User: A tyrosine sits on a helix at the binding site of my target, an alpha/beta hydrolase from an unclassified Exiguobacterium. How does this 82-residue minibinder meet it?

Target: MKLLPPKPFYYEGGERAVLLLHSFTSNPNDMKKLSRYLQQNHYSCYAPTLSGHVLPAEELLNYGPADWSQDVLDGYQLLQDKGFEQIAVVGLSLGGVLAVNYSPLICFAN

Starting binder: SAREARLERQMRALLAALRFLEERFGATIQAISIEPESPDRLAVTARFVTSDGRIGILDRNGRIVIWNPDGEVEEYDYSPDQ

Backbone model:
Amino acid sequence: MKLLPPKPFYYEGGERAVLLLHSFTSNPNDMKKLSRYLQQNHYSCYAPTLSGHVLPAEELLNYGPADWSQDVLDGYQLLQDKGFEQIAVVGLSLGGVLAVNYSPLICFAN
Amino acid sequence: SAREARLERQMRALLAALRFLEERFGATIQAISIEPESPDRLAVTARFVTSDGRIGILDRNGRIVIWNPDGEVEEYDYSPDQ
């Protein structure tokens, strides 16, 4: 049995959505326990893979803040396309920096 | 493992912040960041909108600042275990 690479996931849980951003040396699998807790509390959760993070470590040298910001916007758009109006962006370490910097753009989009 | 324990602490801090801000202010949360400051300390920051539409922040020192329309600020202590 082969271990499968970590993939983005979505857990449906309620009308409020959370875009979960993993940390710099992490991947979406680390978000699964948190996503289950959020789901149990009636949040729907989407956890993308930030560009370069599932690949060999040297691949991260090919990506930077602009690529990861686009990953956040893409994930936010995915949740908007599902019909969510209340979307929180939540992150750990790198994901947290992206979440905080992303908020002004979301405010303008409403 | 040490990695698993760190993730568990981060998860607990995140859930505590979500619950506190939603229960205390009726907050619509825009962003939350959990950053390790040291092996034993996490910094939690957040940006949110109150139920009556005011912008608020939780800073890394456990202070909450909410801006009123008149330019005055309200300050509160972050106390997630209450």

Expert: The binder's first helix lies against that tyrosine, Y37, and nearby L34, while its first strand pairs with the target strand containing V89 and G91. All structures and binding outcomes here come from computation, not measurement.

User: If we introduce T to V at binder position 28, should we expect improvement?

Expert: No, expect no meaningful change. Valine, on the first strand, rests more fully against target Q86 than threonine does, with no predicted benefit. The start remains the working design.

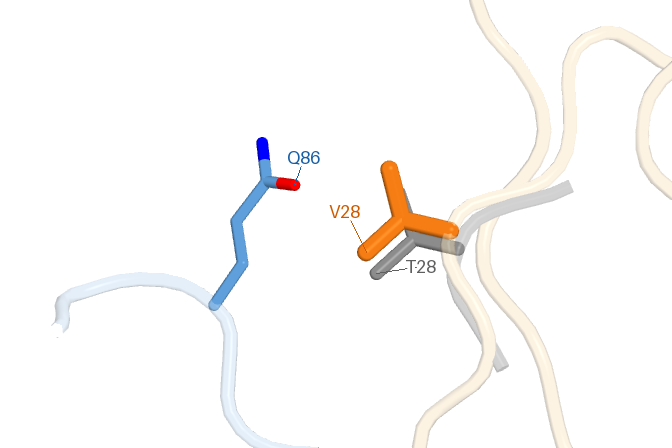
T to V at 28 beside Q86, with the old side chain gray, the new one orange and target residues blue. Only one of the repeated predictions is pictured each time, with dashes for its possible hydrogen bonds; the text goes by what most predictions agree on, which may be fewer bonds.

User: If we make E to R at position 35, do we lose affinity?

Expert: No, predicted affinity holds. This loop residue grazes target S93, and arginine adds only a brush with V97. The glutamate stays.

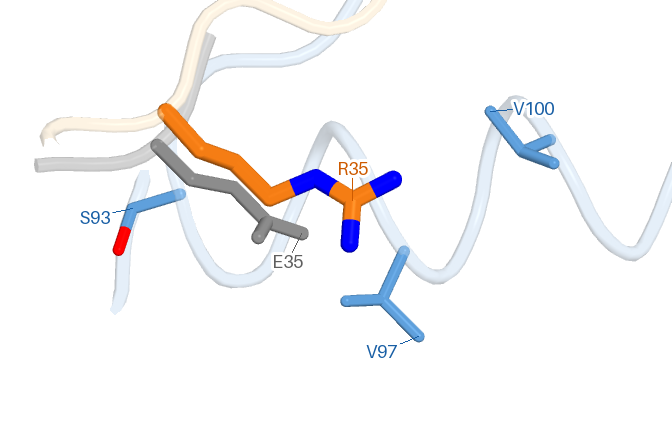
E to R at 35, near target S93, V97 and V100.

User: Rate I to T at position 29, I to A at 32 and T to I at 45 together: helps, hurts, or neutral?

Expert: Helps, in the prediction, so this mutant becomes the working design. On the first strand, T29 loosens contact with target A88, while A32 keeps the backbone hydrogen bonds to V89 and G91. Second-strand I45 still only skims V100. Binder I34 gains packing on target V90, but no single replacement can take the credit.

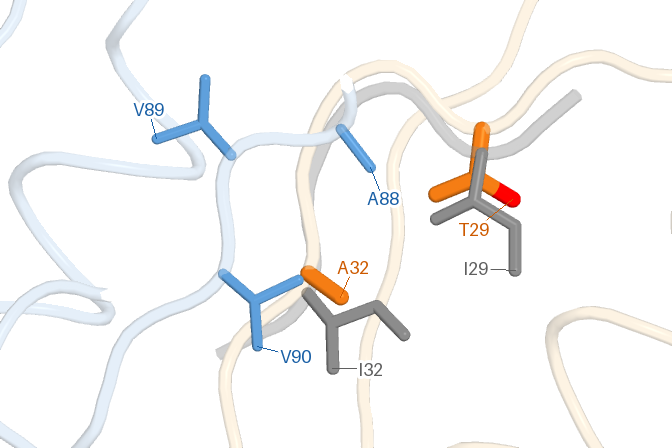
I to A at 32 and I to T at 29, with target A88, V89 and V90.

User: How does binding shift, if at all, with L to F at position 7, E to S at 22 and S to Y at 33?

Expert: Predicted binding drops sharply, with no reliable pose. Serine cannot reproduce the helix's salt bridge from E22 to target R16. Larger rings may also crowd target K33, where L7 rests, and G96, where S33 rests.

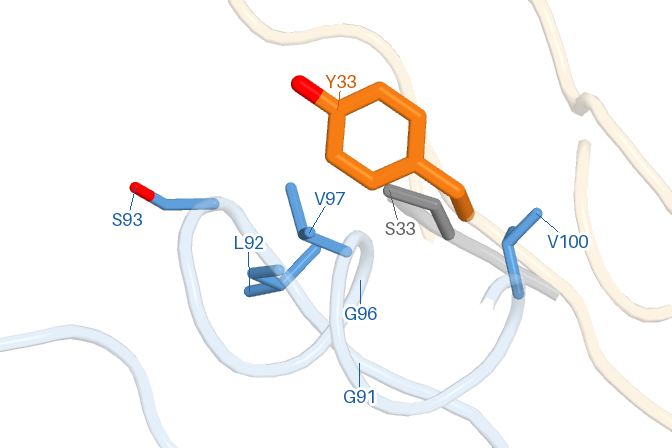
S to Y at 33, near target G91, S93, G96 and V97.

User: Should we expect improvement from M to S at position 11, L to P at 18 and R to E at 19?

Expert: No, expect a steep decline and no trustworthy placement. In the working design's helix, M11 covers target L34 and Y37, L18 meets Y43, and R19 hydrogen-bonds to N41. Serine offers little nonpolar surface, proline disrupts helices and glutamate reverses a charge, so any could contribute.

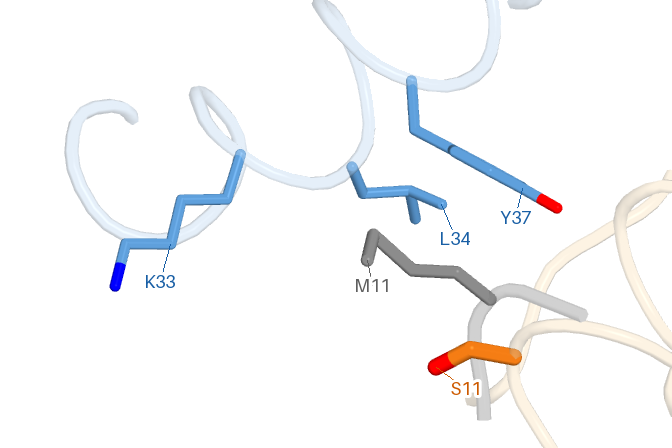
M to S at 11, overlaid on the earlier pose, with target K33, L34 and Y37.

User: Do we lose affinity with Q to K at position 30?

Expert: Yes, predicted affinity falls heavily, and the pose becomes uncertain. Q30 bonds to target V89 through its backbone, which lysine could also do. Perhaps a charge is unwelcome beside this largely nonpolar strand.

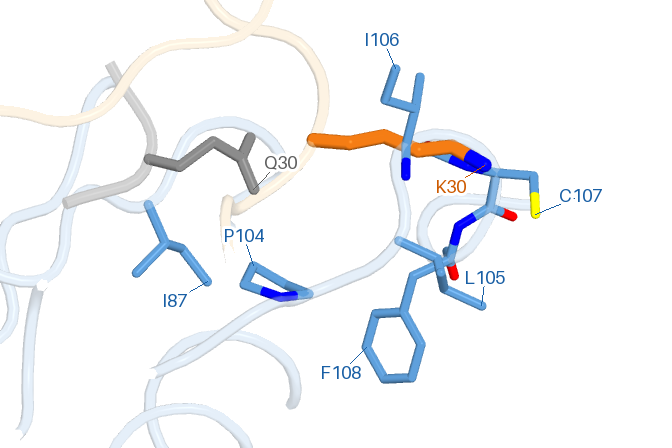
Q to K at 30, overlaid on the earlier pose, with target I87, L105, I106 and F108.

User: How would you rate V to I at position 49?

Expert: It hurts greatly in the model, which finds no convincing pose. V49, on the second strand, has no consistent target contact at this stage, so the contacts offer no explanation.

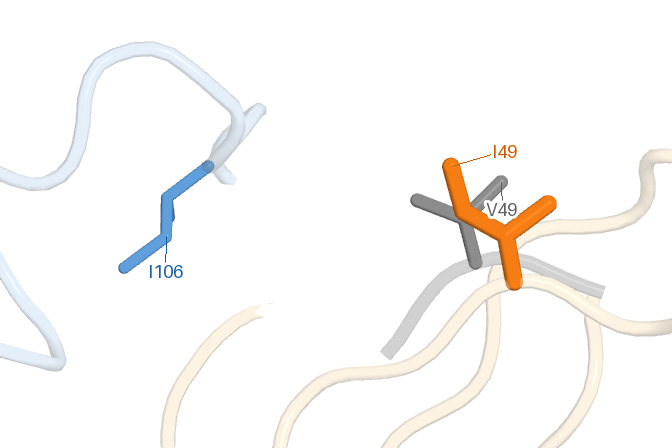
V to I at 49, near target I106.

User: How does binding shift with A to I at position 32?

Expert: It shifts strongly upward in the prediction, and this becomes the working design. Both residues bond to target V89 and G91 and touch V90. Isoleucine favors strands and offers more nonpolar surface, which plausibly steadies the pairing. Restoring it also suggests that the earlier triple mutant gained despite its alanine.

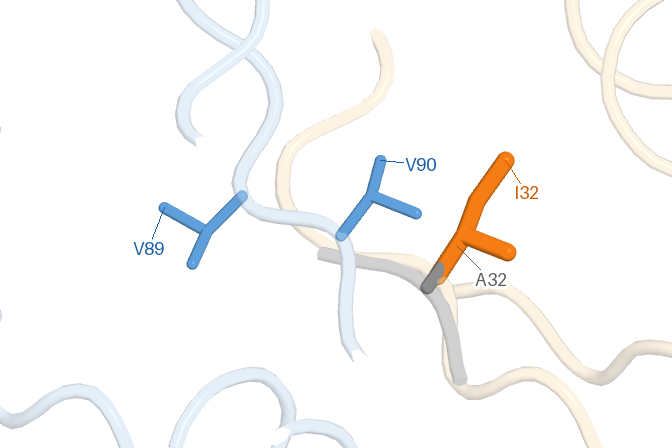
A to I at 32, with target V89 and V90.

User: If we introduce T to W at position 29, I to F at 32 and I to W at 55, should the binder improve?

Expert: No, expect a decline. W29 packs against target I87, P104 and F108, and F32 keeps the strand pairing, but third-strand W55 loses contact with A109. The pose moves, perhaps to accommodate the rings, and binder L14 leaves target L38.

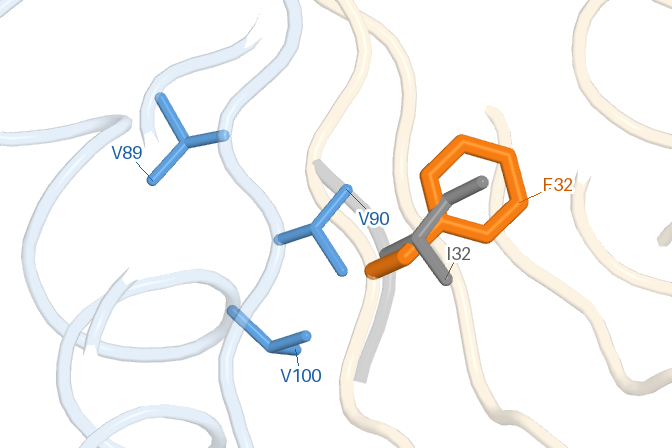
I to F at 32, with target V89, V90 and V100.

User: Does M to R at position 11 cost affinity?

Expert: Yes, predicted affinity falls. Arginine still lies against target L34 and Y37, but binder L7 loses K33. A positive charge probably suits this greasy patch, next to a lysine, less well than methionine does.

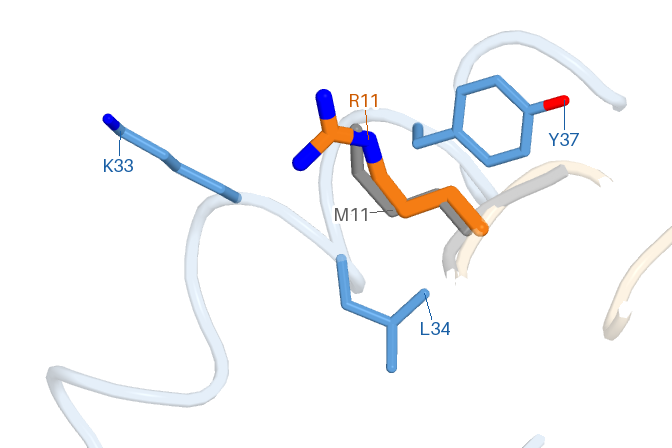
M to R at 11, with target K33, L34 and Y37.

User: Rate L to F at position 14, R to F at 19 and Q to E at 30.

Expert: Together they are predicted to hurt badly. In the helix, F14 keeps leucine's contacts with target L34, L38 and V90, but F19 cannot hydrogen-bond to N41. E30 retains its backbone bond while losing contact with target L105. Either loss could matter.

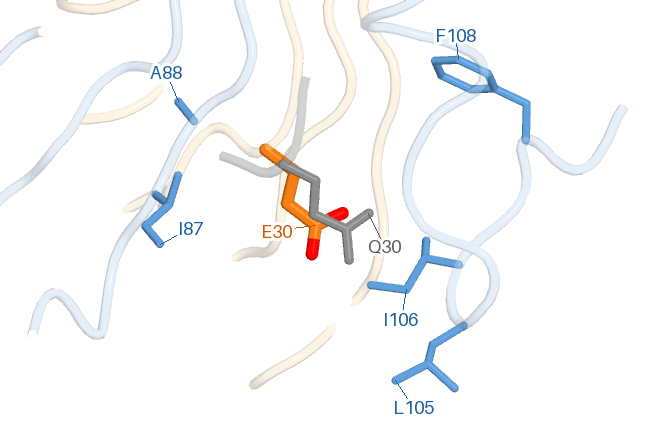
Q to E at 30, with target I87, A88, L105 and I106.

User: How does binding shift with E to R at position 35 on the present working design?

Expert: It shifts far downward in the model. Neither loop residue holds a target contact, yet neighboring I34 loses its packing on target V90 and its backbone bond to G91. The effect looks indirect, and shows that a replacement neutral in one background can be costly in another.

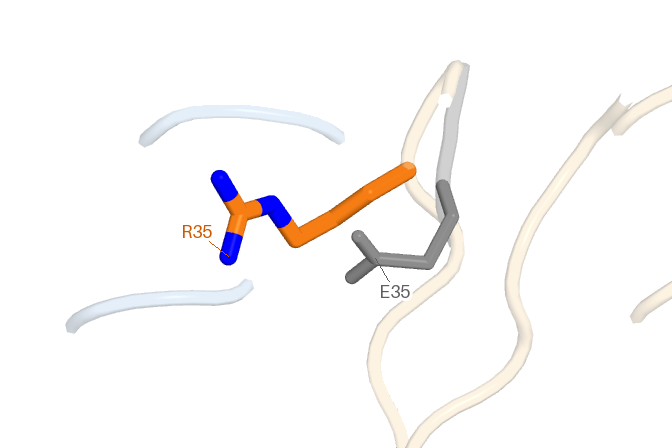
E to R at 35, with no target residue close enough to draw.

User: Should we expect T to R at position 29 to improve the binder?

Expert: Yes, improvement is expected, and this becomes the working design. Threonine grazes target I87 and A88, whereas arginine lightly reaches Y76, I87, L105 and I106. Binder T28 gains a backbone bond to target I87, and binder R47 settles against V100. Longer strand pairing may explain the gain, although binder Q30 and I32 lose some packing.

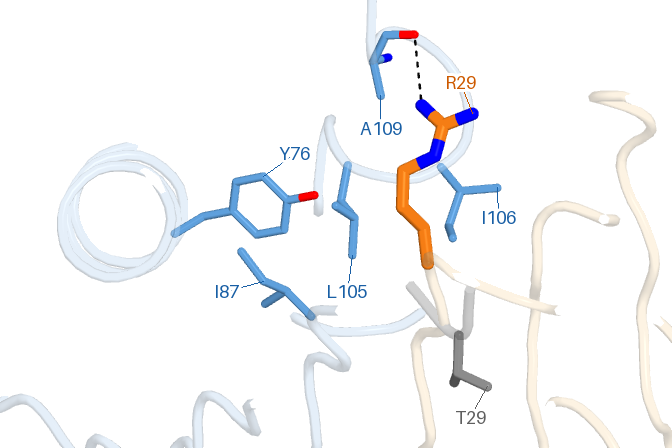
T to R at 29, with the old binder overlaid on the new pose, near target Y76, I87, L105 and I106.

User: Do we lose affinity with I to V at position 55?

Expert: No, affinity is predicted to hold. This third-strand residue trades a slight touch on target I106 for packing on F108. The working design keeps isoleucine.

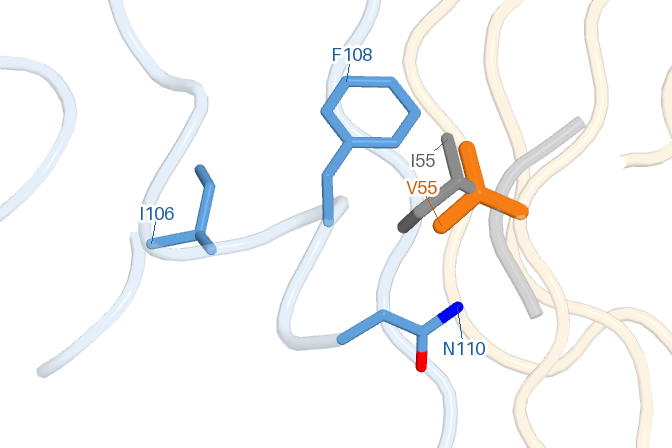
I to V at 55, with target I106, F108 and N110.

User: Does A to L at position 31 help, hurt, or neither?

Expert: It is predicted to be neutral. On the first strand, leucine keeps target A99 and V100, loses I106, and adds V89, Y102 and L105. Wider contact brings no clear gain, so alanine stays.

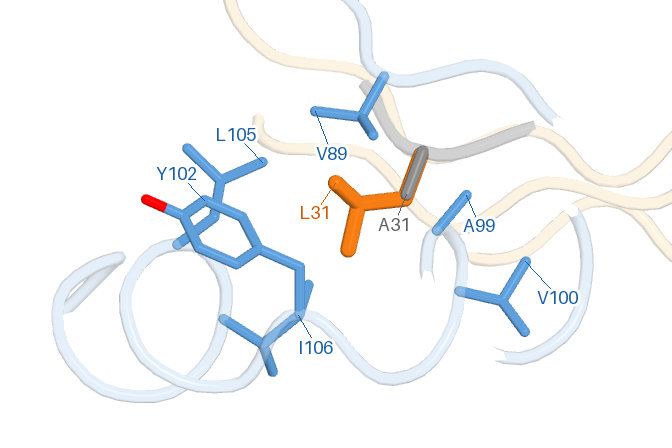
A to L at 31, with target V89, A99, V100, Y102, L105 and I106.

User: How does binding shift with R to V at position 29, A to L at 31 and I to L at 32?

Expert: Modelled binding falls steeply, leaving no dependable pose. L31 is tolerated alone, so suspicion falls on the other replacements or the combination. Valine lacks arginine's reach, and leucine favors strands less than isoleucine, possibly weakening the pairing with target V89 and G91.

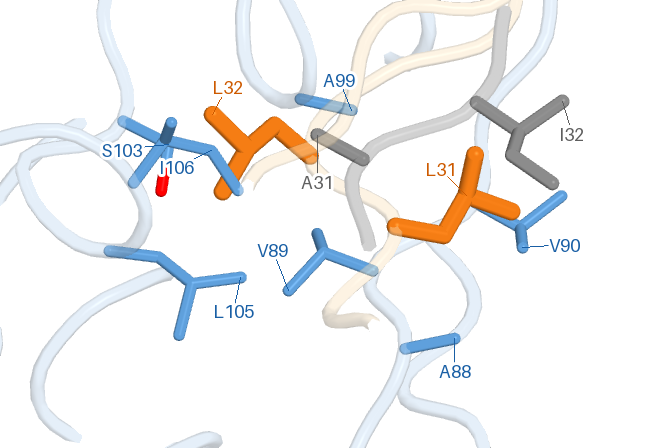
I to L at 32 and A to L at 31, overlaid on the earlier pose, with target V89, V90, A99 and I106.

User: Should we expect improvement from M to R at position 11, Q to M at 30 and I to T at 45?

Expert: No, expect a decline. R11 hydrogen-bonds to target Y37 but leaves L34, M30 adds packing on A88, and T45 loosens contact with V100. Arginine at 11 is also unfavorable alone, though the others may contribute.

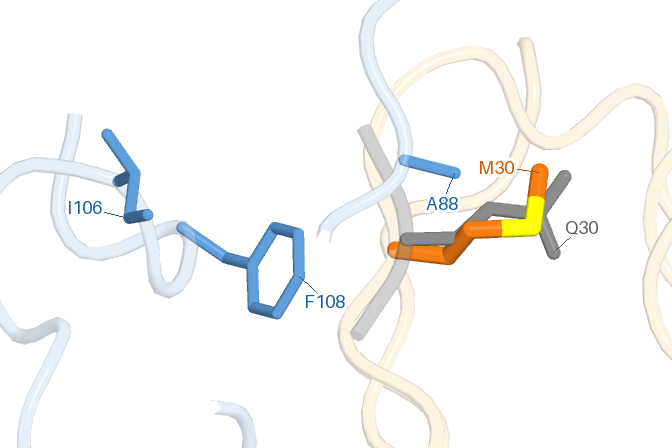
Q to M at 30, with target A88, I106 and F108.

User: If we make R to Q at position 12, do we lose affinity?

Expert: No, predicted affinity is kept. Either helix residue only brushes target Y37, so the charge seems dispensable. The working design is unchanged.

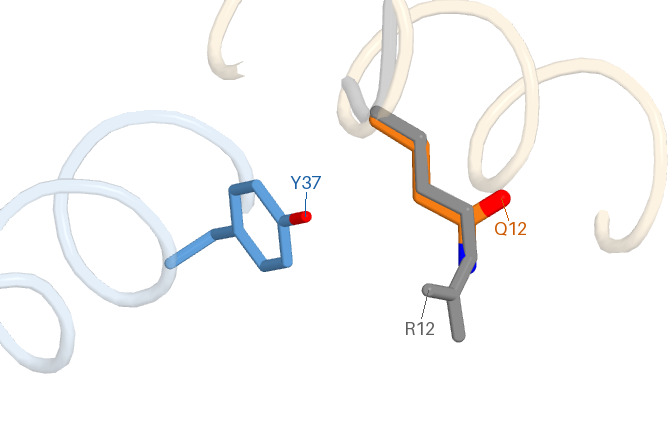
R to Q at 12, beside target Y37.

User: Rate E to K at position 22, R to E at 47 and F to A at 48.

Expert: The prediction is that they hurt severely. K22 hydrogen-bonds to target Q86 but gives up R16 and Y43. On the second strand, E47 cannot donate arginine's hydrogen bond to the target V100 backbone, and A48 loses a faint contact with I106. The charge reversals are plausible causes, though neither is isolated.

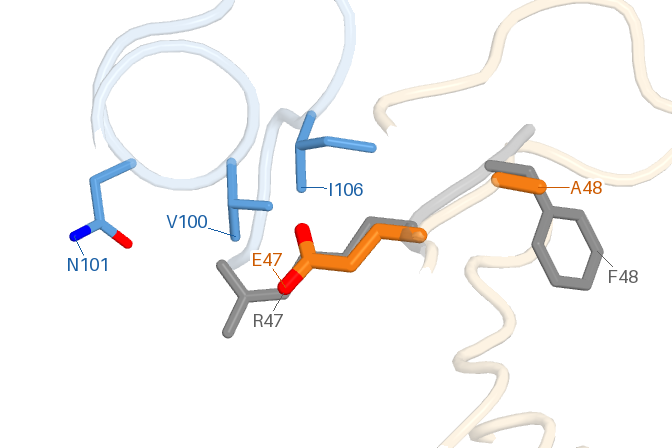
R to E at 47 and F to A at 48, with target V100, N101 and I106.

User: Which design comes out best, and what does this target want?

Expert: The best carries I to R at position 29 and T to I at 45. It is predicted to bind far better than the start, with a confidently modelled interface.

Final binder: SAREARLERQMRALLAALRFLEERFGATRQAISIEPESPDRLAVIARFVTSDGRIGILDRNGRIVIWNPDGEVEEYDYSPDQ

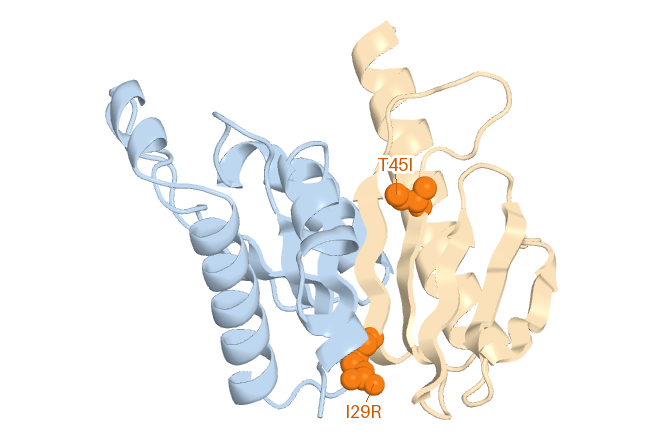
The final complex, with the target pale blue, the binder pale orange and side chains that differ from the start as orange spheres.

The predictions favor a binder strand, positions 28 to 34, paired with target I87, V89 and G91, with isoleucine over alanine at 32, arginine over threonine at 29, and glutamine at 30. The best design lays nonpolar M11, L14, L15 and L18 across target L34, Y37, L38 and Y43, and I45 on V100. Its R19, E22 and R47 bond to target N41, R16 and the V100 backbone respectively, although their value is seen only in combined mutants.

The predictions argue against arginine at 11 or 35, lysine at 30 and isoleucine at 49, and less directly against several bulky rings at once or reversed charges at those polar contacts. Extra packing at 28 or 31 brings no predicted gain by itself.